User: What surface does this 78-residue minibinder cover on its target, a bacterial methyltransferase domain-containing protein?

Target: MAFDYDKLYGESPDALGAPSPVFVDFFDRFERRGARVLDVGCGQGRDALFIARRGHSVVGVDIAPNGIRDLLAAAQAEALPVVGDVADLADYAPEGLFDVVLIDRTLHMMPPPARHAVLARLLDHVDAGGWLLIADERSNMAGLRAVIAGHAAGWTAHLSRGGTLFLQRG

Starting binder: MRPLYEEVEERLRTEDRVELTWDGQFLVVVFRQKDGTYDLFIAKKVSKNIFKASSHIMKNLEELLDFLDKAVKGEVEV

A model of the two together, with the target as the first chain:
Amino acid sequence: MAFDYDKLYGESPDALGAPSPVFVDFFDRFERRGARVLDVGCGQGRDALFIARRGHSVVGVDIAPNGIRDLLAAAQAEALPVVGDVADLADYAPEGLFDVVLIDRTLHMMPPPARHAVLARLLDHVDAGGWLLIADERSNMAGLRAVIAGHAAGWTAHLSRGGTLFLQRG
Amino acid sequence: MRPLYEEVEERLRTEDRVELTWDGQFLVVVFRQKDGTYDLFIAKKVSKNIFKASSHIMKNLEELLDFLDKAVKGEVEV
């Protein structure tokens, strides 16, 4: 059974904070209930809030305290299970393992050695059978794939096109 | 060295919104609402570069200041 990610790949999210259709489709098809999700570079919660609305627990991490504040205020208003870490990703190691690690256009903001080190560290926090969801610059994808290929675990690509990479850990 | 709750109380005498860092260990934003409640954002340093953050609605000034005092003393979870 194949989801047609090619049709959604070229679509742009709406300017007013709508999450990307490809992430929405992933979570709409994702059968795990009450998953633990890490939103890396979460900002004000464009992704985190919709994921929490679907019944998942979200840890949002961002370097900007104002972004985390806005995220938590919005989550509290809707009684959503969202917590926030204010941190620089260069030194960030989350607590425990996640069913999904989502990295939505965060890694391109770093030079290659830094983004590769961040990704390598985060791979250790995706639980067995868990998911890594990346959207980033097309030009960065070869380097990101190389980091993942060098990881000790096996990874199965379910979507690998352009600036989108969805992998499941074995 | 002035306690966090005293610093916040002093600032609230003339401002409805207080934003500060305290001792490098806490980031705090307080907003006094028209209904007499207080919105508190507080982030506590848990390692060199990581602050764990939470939001709270406090019923009145006394509850806010008591929470801040206890947070610094480690008597409540942030």

Reply: It covers a helix face, an exposed strand edge and the residues just beyond that strand. The binder's fourth strand pairs with the backbone of target G84 and V86, while side chains from its sheet meet the target helix running through P65, R69, L72 and Q76. Every structure and binding outcome described here is a computational prediction, not a measurement.

User: What does S54N do in the binder's fourth strand?

Reply: This replacement is predicted to be neutral. Serine and asparagine both only graze target L72, so the starting design stays.

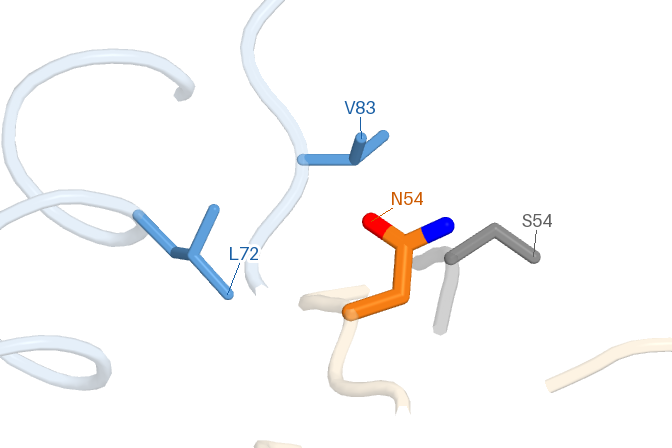
Binder S54N beside target L72 and V83, with the old side chain gray, the new one orange and target residues blue. Dashes in these pictures mark polar contacts in a single prediction; the text counts only contacts that most of the models share.

User: And F51Y/S55F, on the same strand?

Reply: The pair is predicted to be strongly beneficial, giving the best design so far. Tyrosine 51 keeps the backbone hydrogen bond to target V86. At 55, serine touches target L72, whereas phenylalanine extends across L72, A73 and Q76. Covering more helix plausibly helps, though this mutant cannot separate the two replacements.

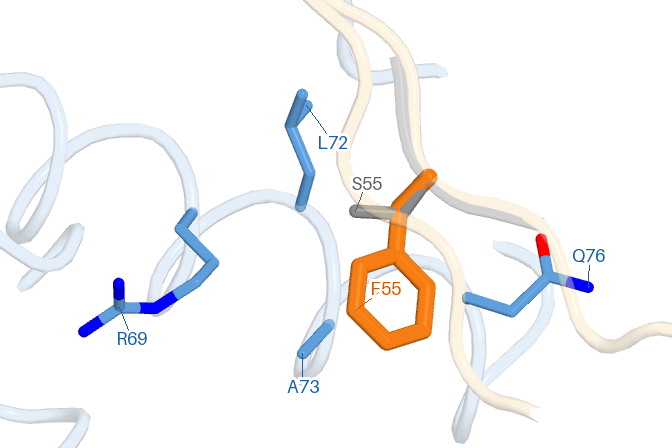
Binder S55F near target R69, L72, A73 and Q76, with the old binder laid onto the new pose.

User: What if that ring becomes histidine, F55H?

Reply: A strongly deleterious effect is predicted. Histidine still meets target L72, A73 and Q76, and adds a hydrogen bond to Q76. That bond apparently cannot make up for a smaller, more polar ring, which is costlier to remove from water.

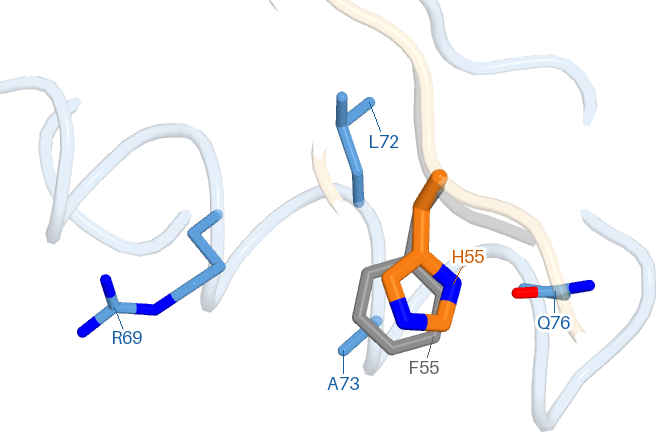
Binder F55H with target R69, L72, A73 and Q76.

User: How about F55I?

Reply: Isoleucine is predicted to be deleterious, though less so than histidine. It retains the same helix contacts and also reaches target F3. This suggests that the patch prefers a nonpolar side chain, and a broad ring over a branched one. The binder keeps F55.

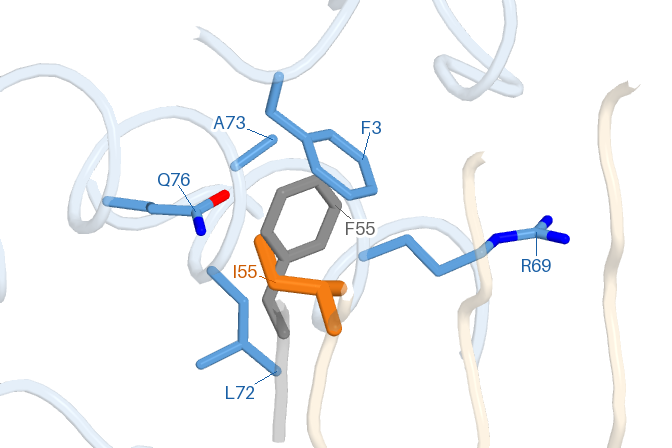
Binder F55I among target F3, R69, L72, A73 and Q76.

User: What happens with V29I in the second strand?

Reply: It is predicted to be beneficial and is carried forward. Valine rests against target R69, and isoleucine, one carbon larger, also reaches P65 and N66, probably filling the space more fully. Elsewhere, binder R17 gains a hydrogen bond to target N66, binder L27 shifts from target P65 to V86, and binder F55 loses touch with target Q76.

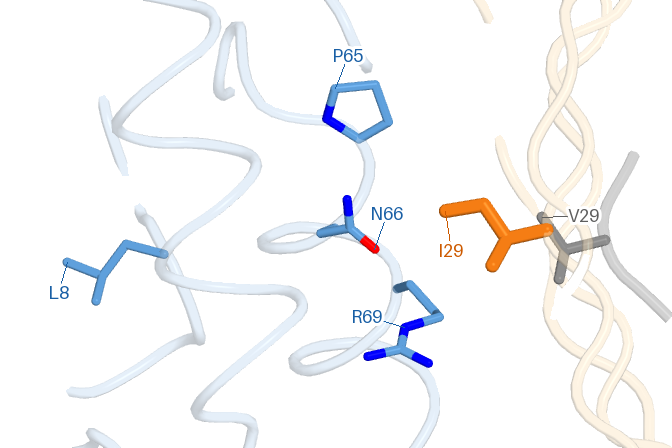
Binder V29I with target L8, P65, N66 and R69.

User: How does N49R/A53T fare?

Reply: This mutant is predicted to be strongly deleterious. In the binder loop, N49 lies against target D91 and hydrogen-bonds to it, while arginine forms a salt bridge instead. Threonine 53 touches target I68 and V86 and still bonds to the G84 backbone, but alanine's backbone-to-backbone pairing is gone. Disturbed strand pairing could explain the loss, although either replacement may be responsible.

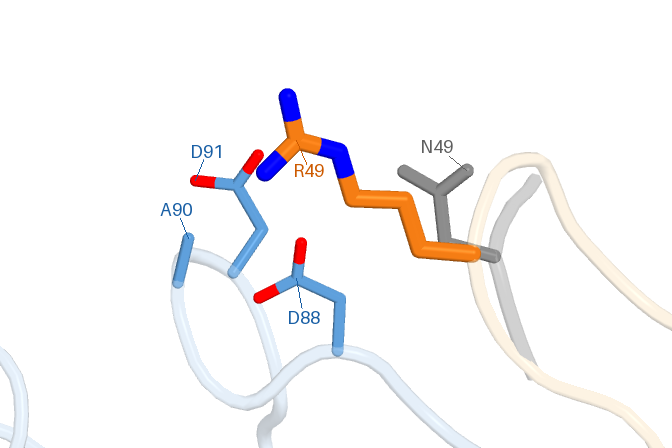
Binder N49R near target D88, A90 and D91.

User: And A53N alone?

Reply: It too is predicted to be strongly deleterious. Alanine pairs with target G84, but the mutant cannot be placed reliably on the target, so its contacts are unknown. Together with the threonine mutant, it hints that there is little room where the strands meet.

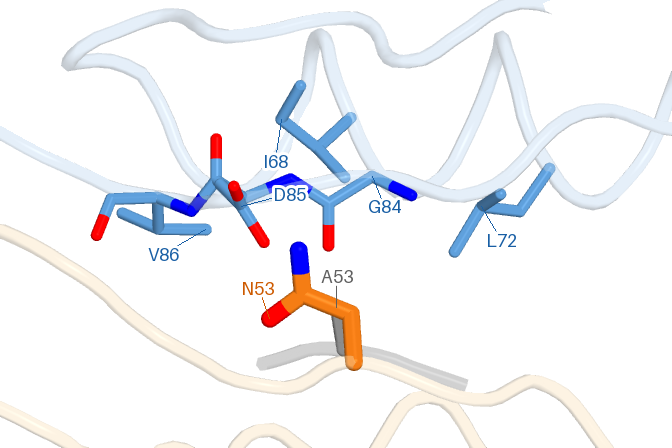
Binder A53N laid onto the earlier design's pose, with target I68, L72, G84, D85 and V86.

User: What about R17P/I57V?

Reply: Together they are predicted to be deleterious. Binder R17, in the first strand, hydrogen-bonds to target N66 despite sitting near the like-charged R69, and binder I57 brushes target Q76. Neither new residue holds a lasting contact, and binder I29 loses target P65. Proline may also distort its strand, but the individual effects are unresolved.

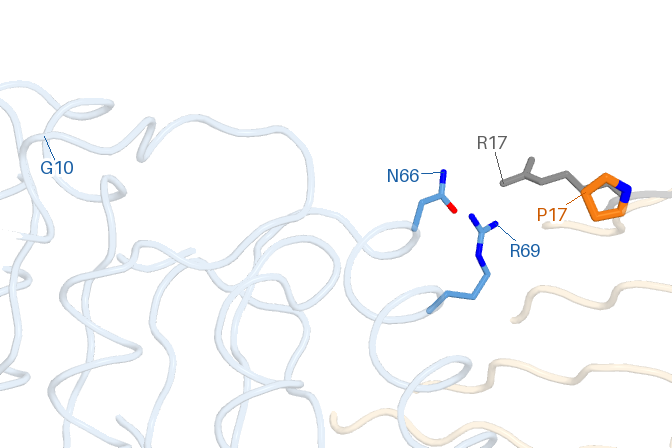
Binder R17P with target G10, N66 and R69.

User: What comes of L27K/F55L?

Reply: The combination is predicted to be deleterious. Lysine 27 touches target V86 as leucine does, but brings a charge against a nonpolar side chain. Leucine 55 keeps target L72 and A73, loses R69, and gains contact with Q76, including a hydrogen bond involving backbone. Either the charge or the missing ring could account for the decline.

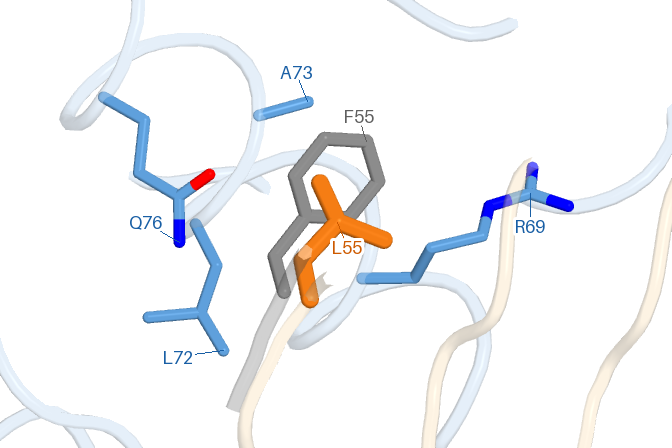
Binder F55L beside target R69, L72, A73 and Q76.

User: And L27Y/F41I?

Reply: That mutant is predicted to be strongly deleterious. In the best design so far, binder L27 meets target V86, and binder F41, in the third strand, lies against target P65, I68 and R69. No trustworthy arrangement emerges for the mutant, so crowding by tyrosine or a gap left by isoleucine remains conjecture.

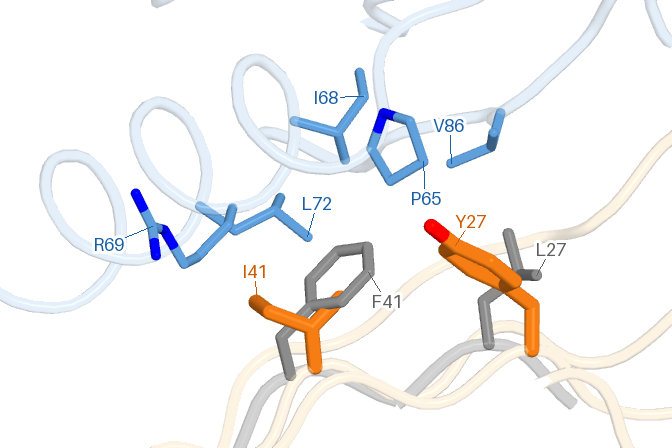
Binder L27Y/F41I with target P65, I68, R69, L72 and V86.

User: What does I50V do, at the start of the fourth strand?

Reply: Valine is predicted to be beneficial and joins the best design so far. Isoleucine contacts target D85 and Y92, whereas valine sits against A87, D91 and Y92. The smaller side chain seems to let its neighbors settle: binder K48 reaches target D91, binder N49 gains a backbone hydrogen bond with target D88, and binder K52 forms a salt bridge with target E95.

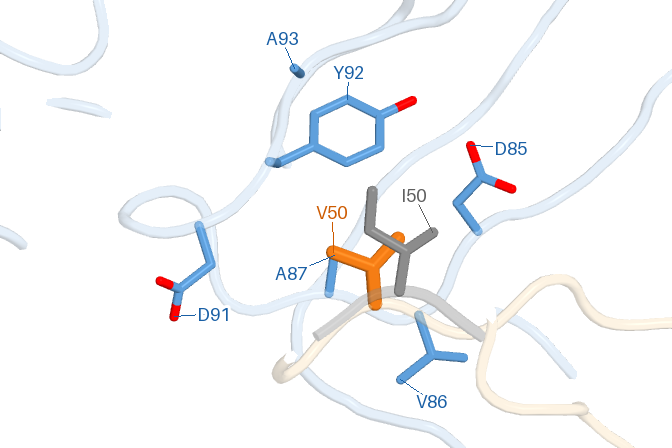
Binder I50V among target D85, V86, A87, D91, Y92 and A93.

User: How does F55P compare with that design?

Reply: Proline is predicted to be strongly deleterious. Of the ring's target partners R69, L72 and A73, only L72 remains, and the contacts just gained by binder K48, N49 and K52 disappear. Proline covers less surface and lacks a backbone amide hydrogen, so it may unsettle the whole strand.

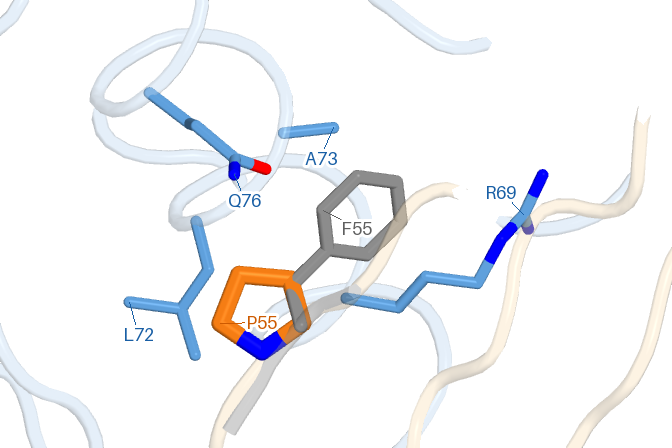
Binder F55P with target R69, L72, A73 and Q76.

User: What about F31D in the second strand?

Reply: The prediction is beneficial, and the replacement is kept. Phenylalanine has no stable contact with the target here, while aspartate forms a salt bridge with target R69. The gain likely comes from exchanging an unengaged hydrophobic group for a complementary charge.

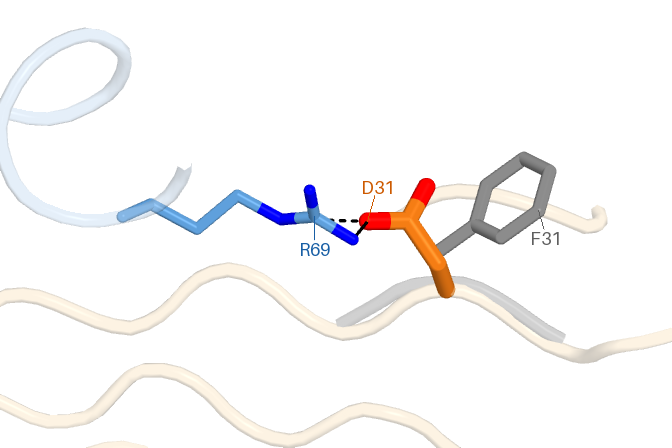
Binder F31D beside target R69.

User: And F41M?

Reply: Methionine is predicted to be neutral, so the binder retains F41. It keeps contact with target I68 and R69 but loses P65. A flexible nonpolar chain can apparently stand in for this ring.

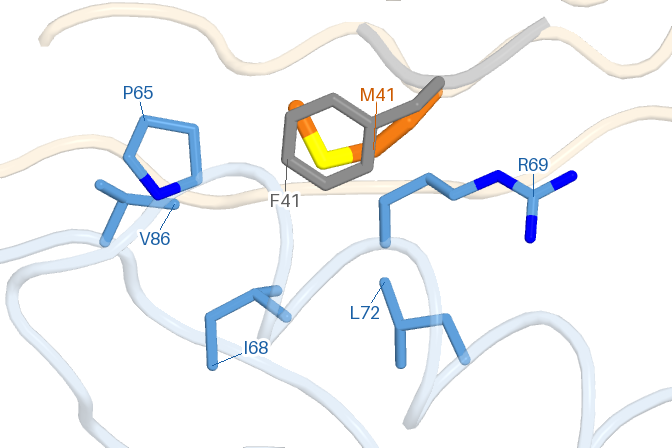
Binder F41M near target P65, I68, R69, L72 and V86.

User: What happens with I29V/D31E?

Reply: This pair is predicted to be deleterious. Valine 29 keeps target R69 but gives up P65 and N66, and glutamate 31 fails to hold the salt bridge despite carrying the same charge. Binder R17 and E19 also lose hydrogen bonds to target N66. The earlier V29I result suggests that valine contributes, while glutamate's own share is not isolated.

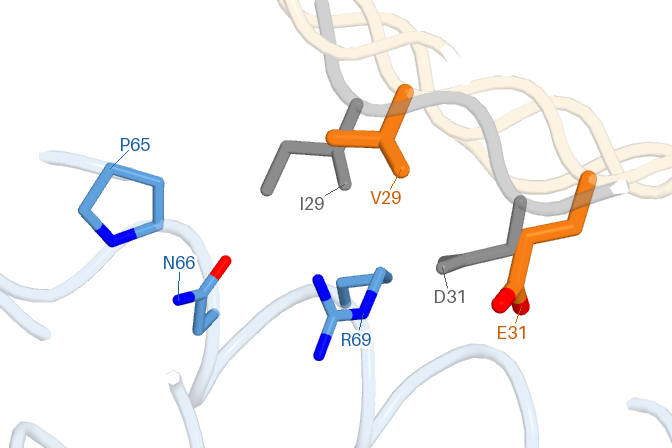
Binder I29V/D31E with target P65, N66 and R69.

User: Which design is best overall, and what does this target want from a binder?

Reply: The best carries V29I/F31D/I50V/F51Y/S55F. It is predicted to be far better than the start, with a confidently modelled interface.

Its sequence: MRPLYEEVEERLRTEDRVELTWDGQFLVIVDRQKDGTYDLFIAKKVSKNVYKASFHIMKNLEELLDFLDKAVKGEVEV

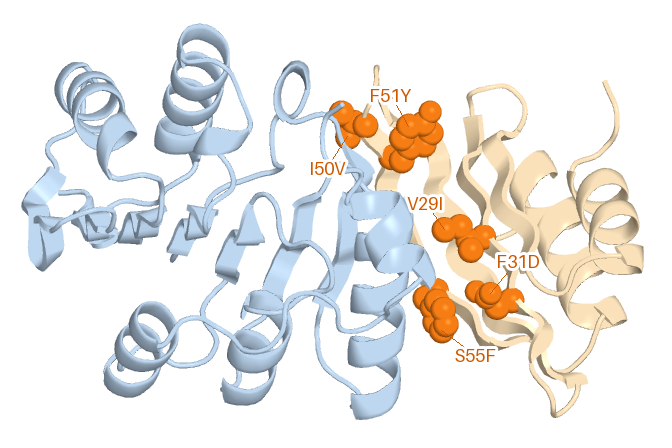
The whole final complex, with the target pale blue, the binder pale orange and side chains that differ from the start as orange spheres.

The predictions favor a binder that pairs with the target's strand edge and covers the adjacent helix. Along the edge, binder N49, Y51 and A53 make backbone hydrogen bonds to target D88, V86 and G84, respectively. Compact side chains suit this stretch, alanine at 53 and valine at 50, with binder K52 reaching target E95.

Over the helix, they favor nonpolar binder residues: phenylalanine at 55 against target L72 and A73, isoleucine at 29 against target P65 and N66, and phenylalanine or methionine at 41 against target I68 and R69. Binder aspartates at 31 and 39 complement that arginine's charge.

They argue against histidine, proline or isoleucine at 55 and asparagine at 53. Threonine at 53, arginine at 49, lysine or tyrosine at 27, isoleucine at 41, proline at 17 and glutamate at 31 also warrant caution, though each appears only alongside another replacement.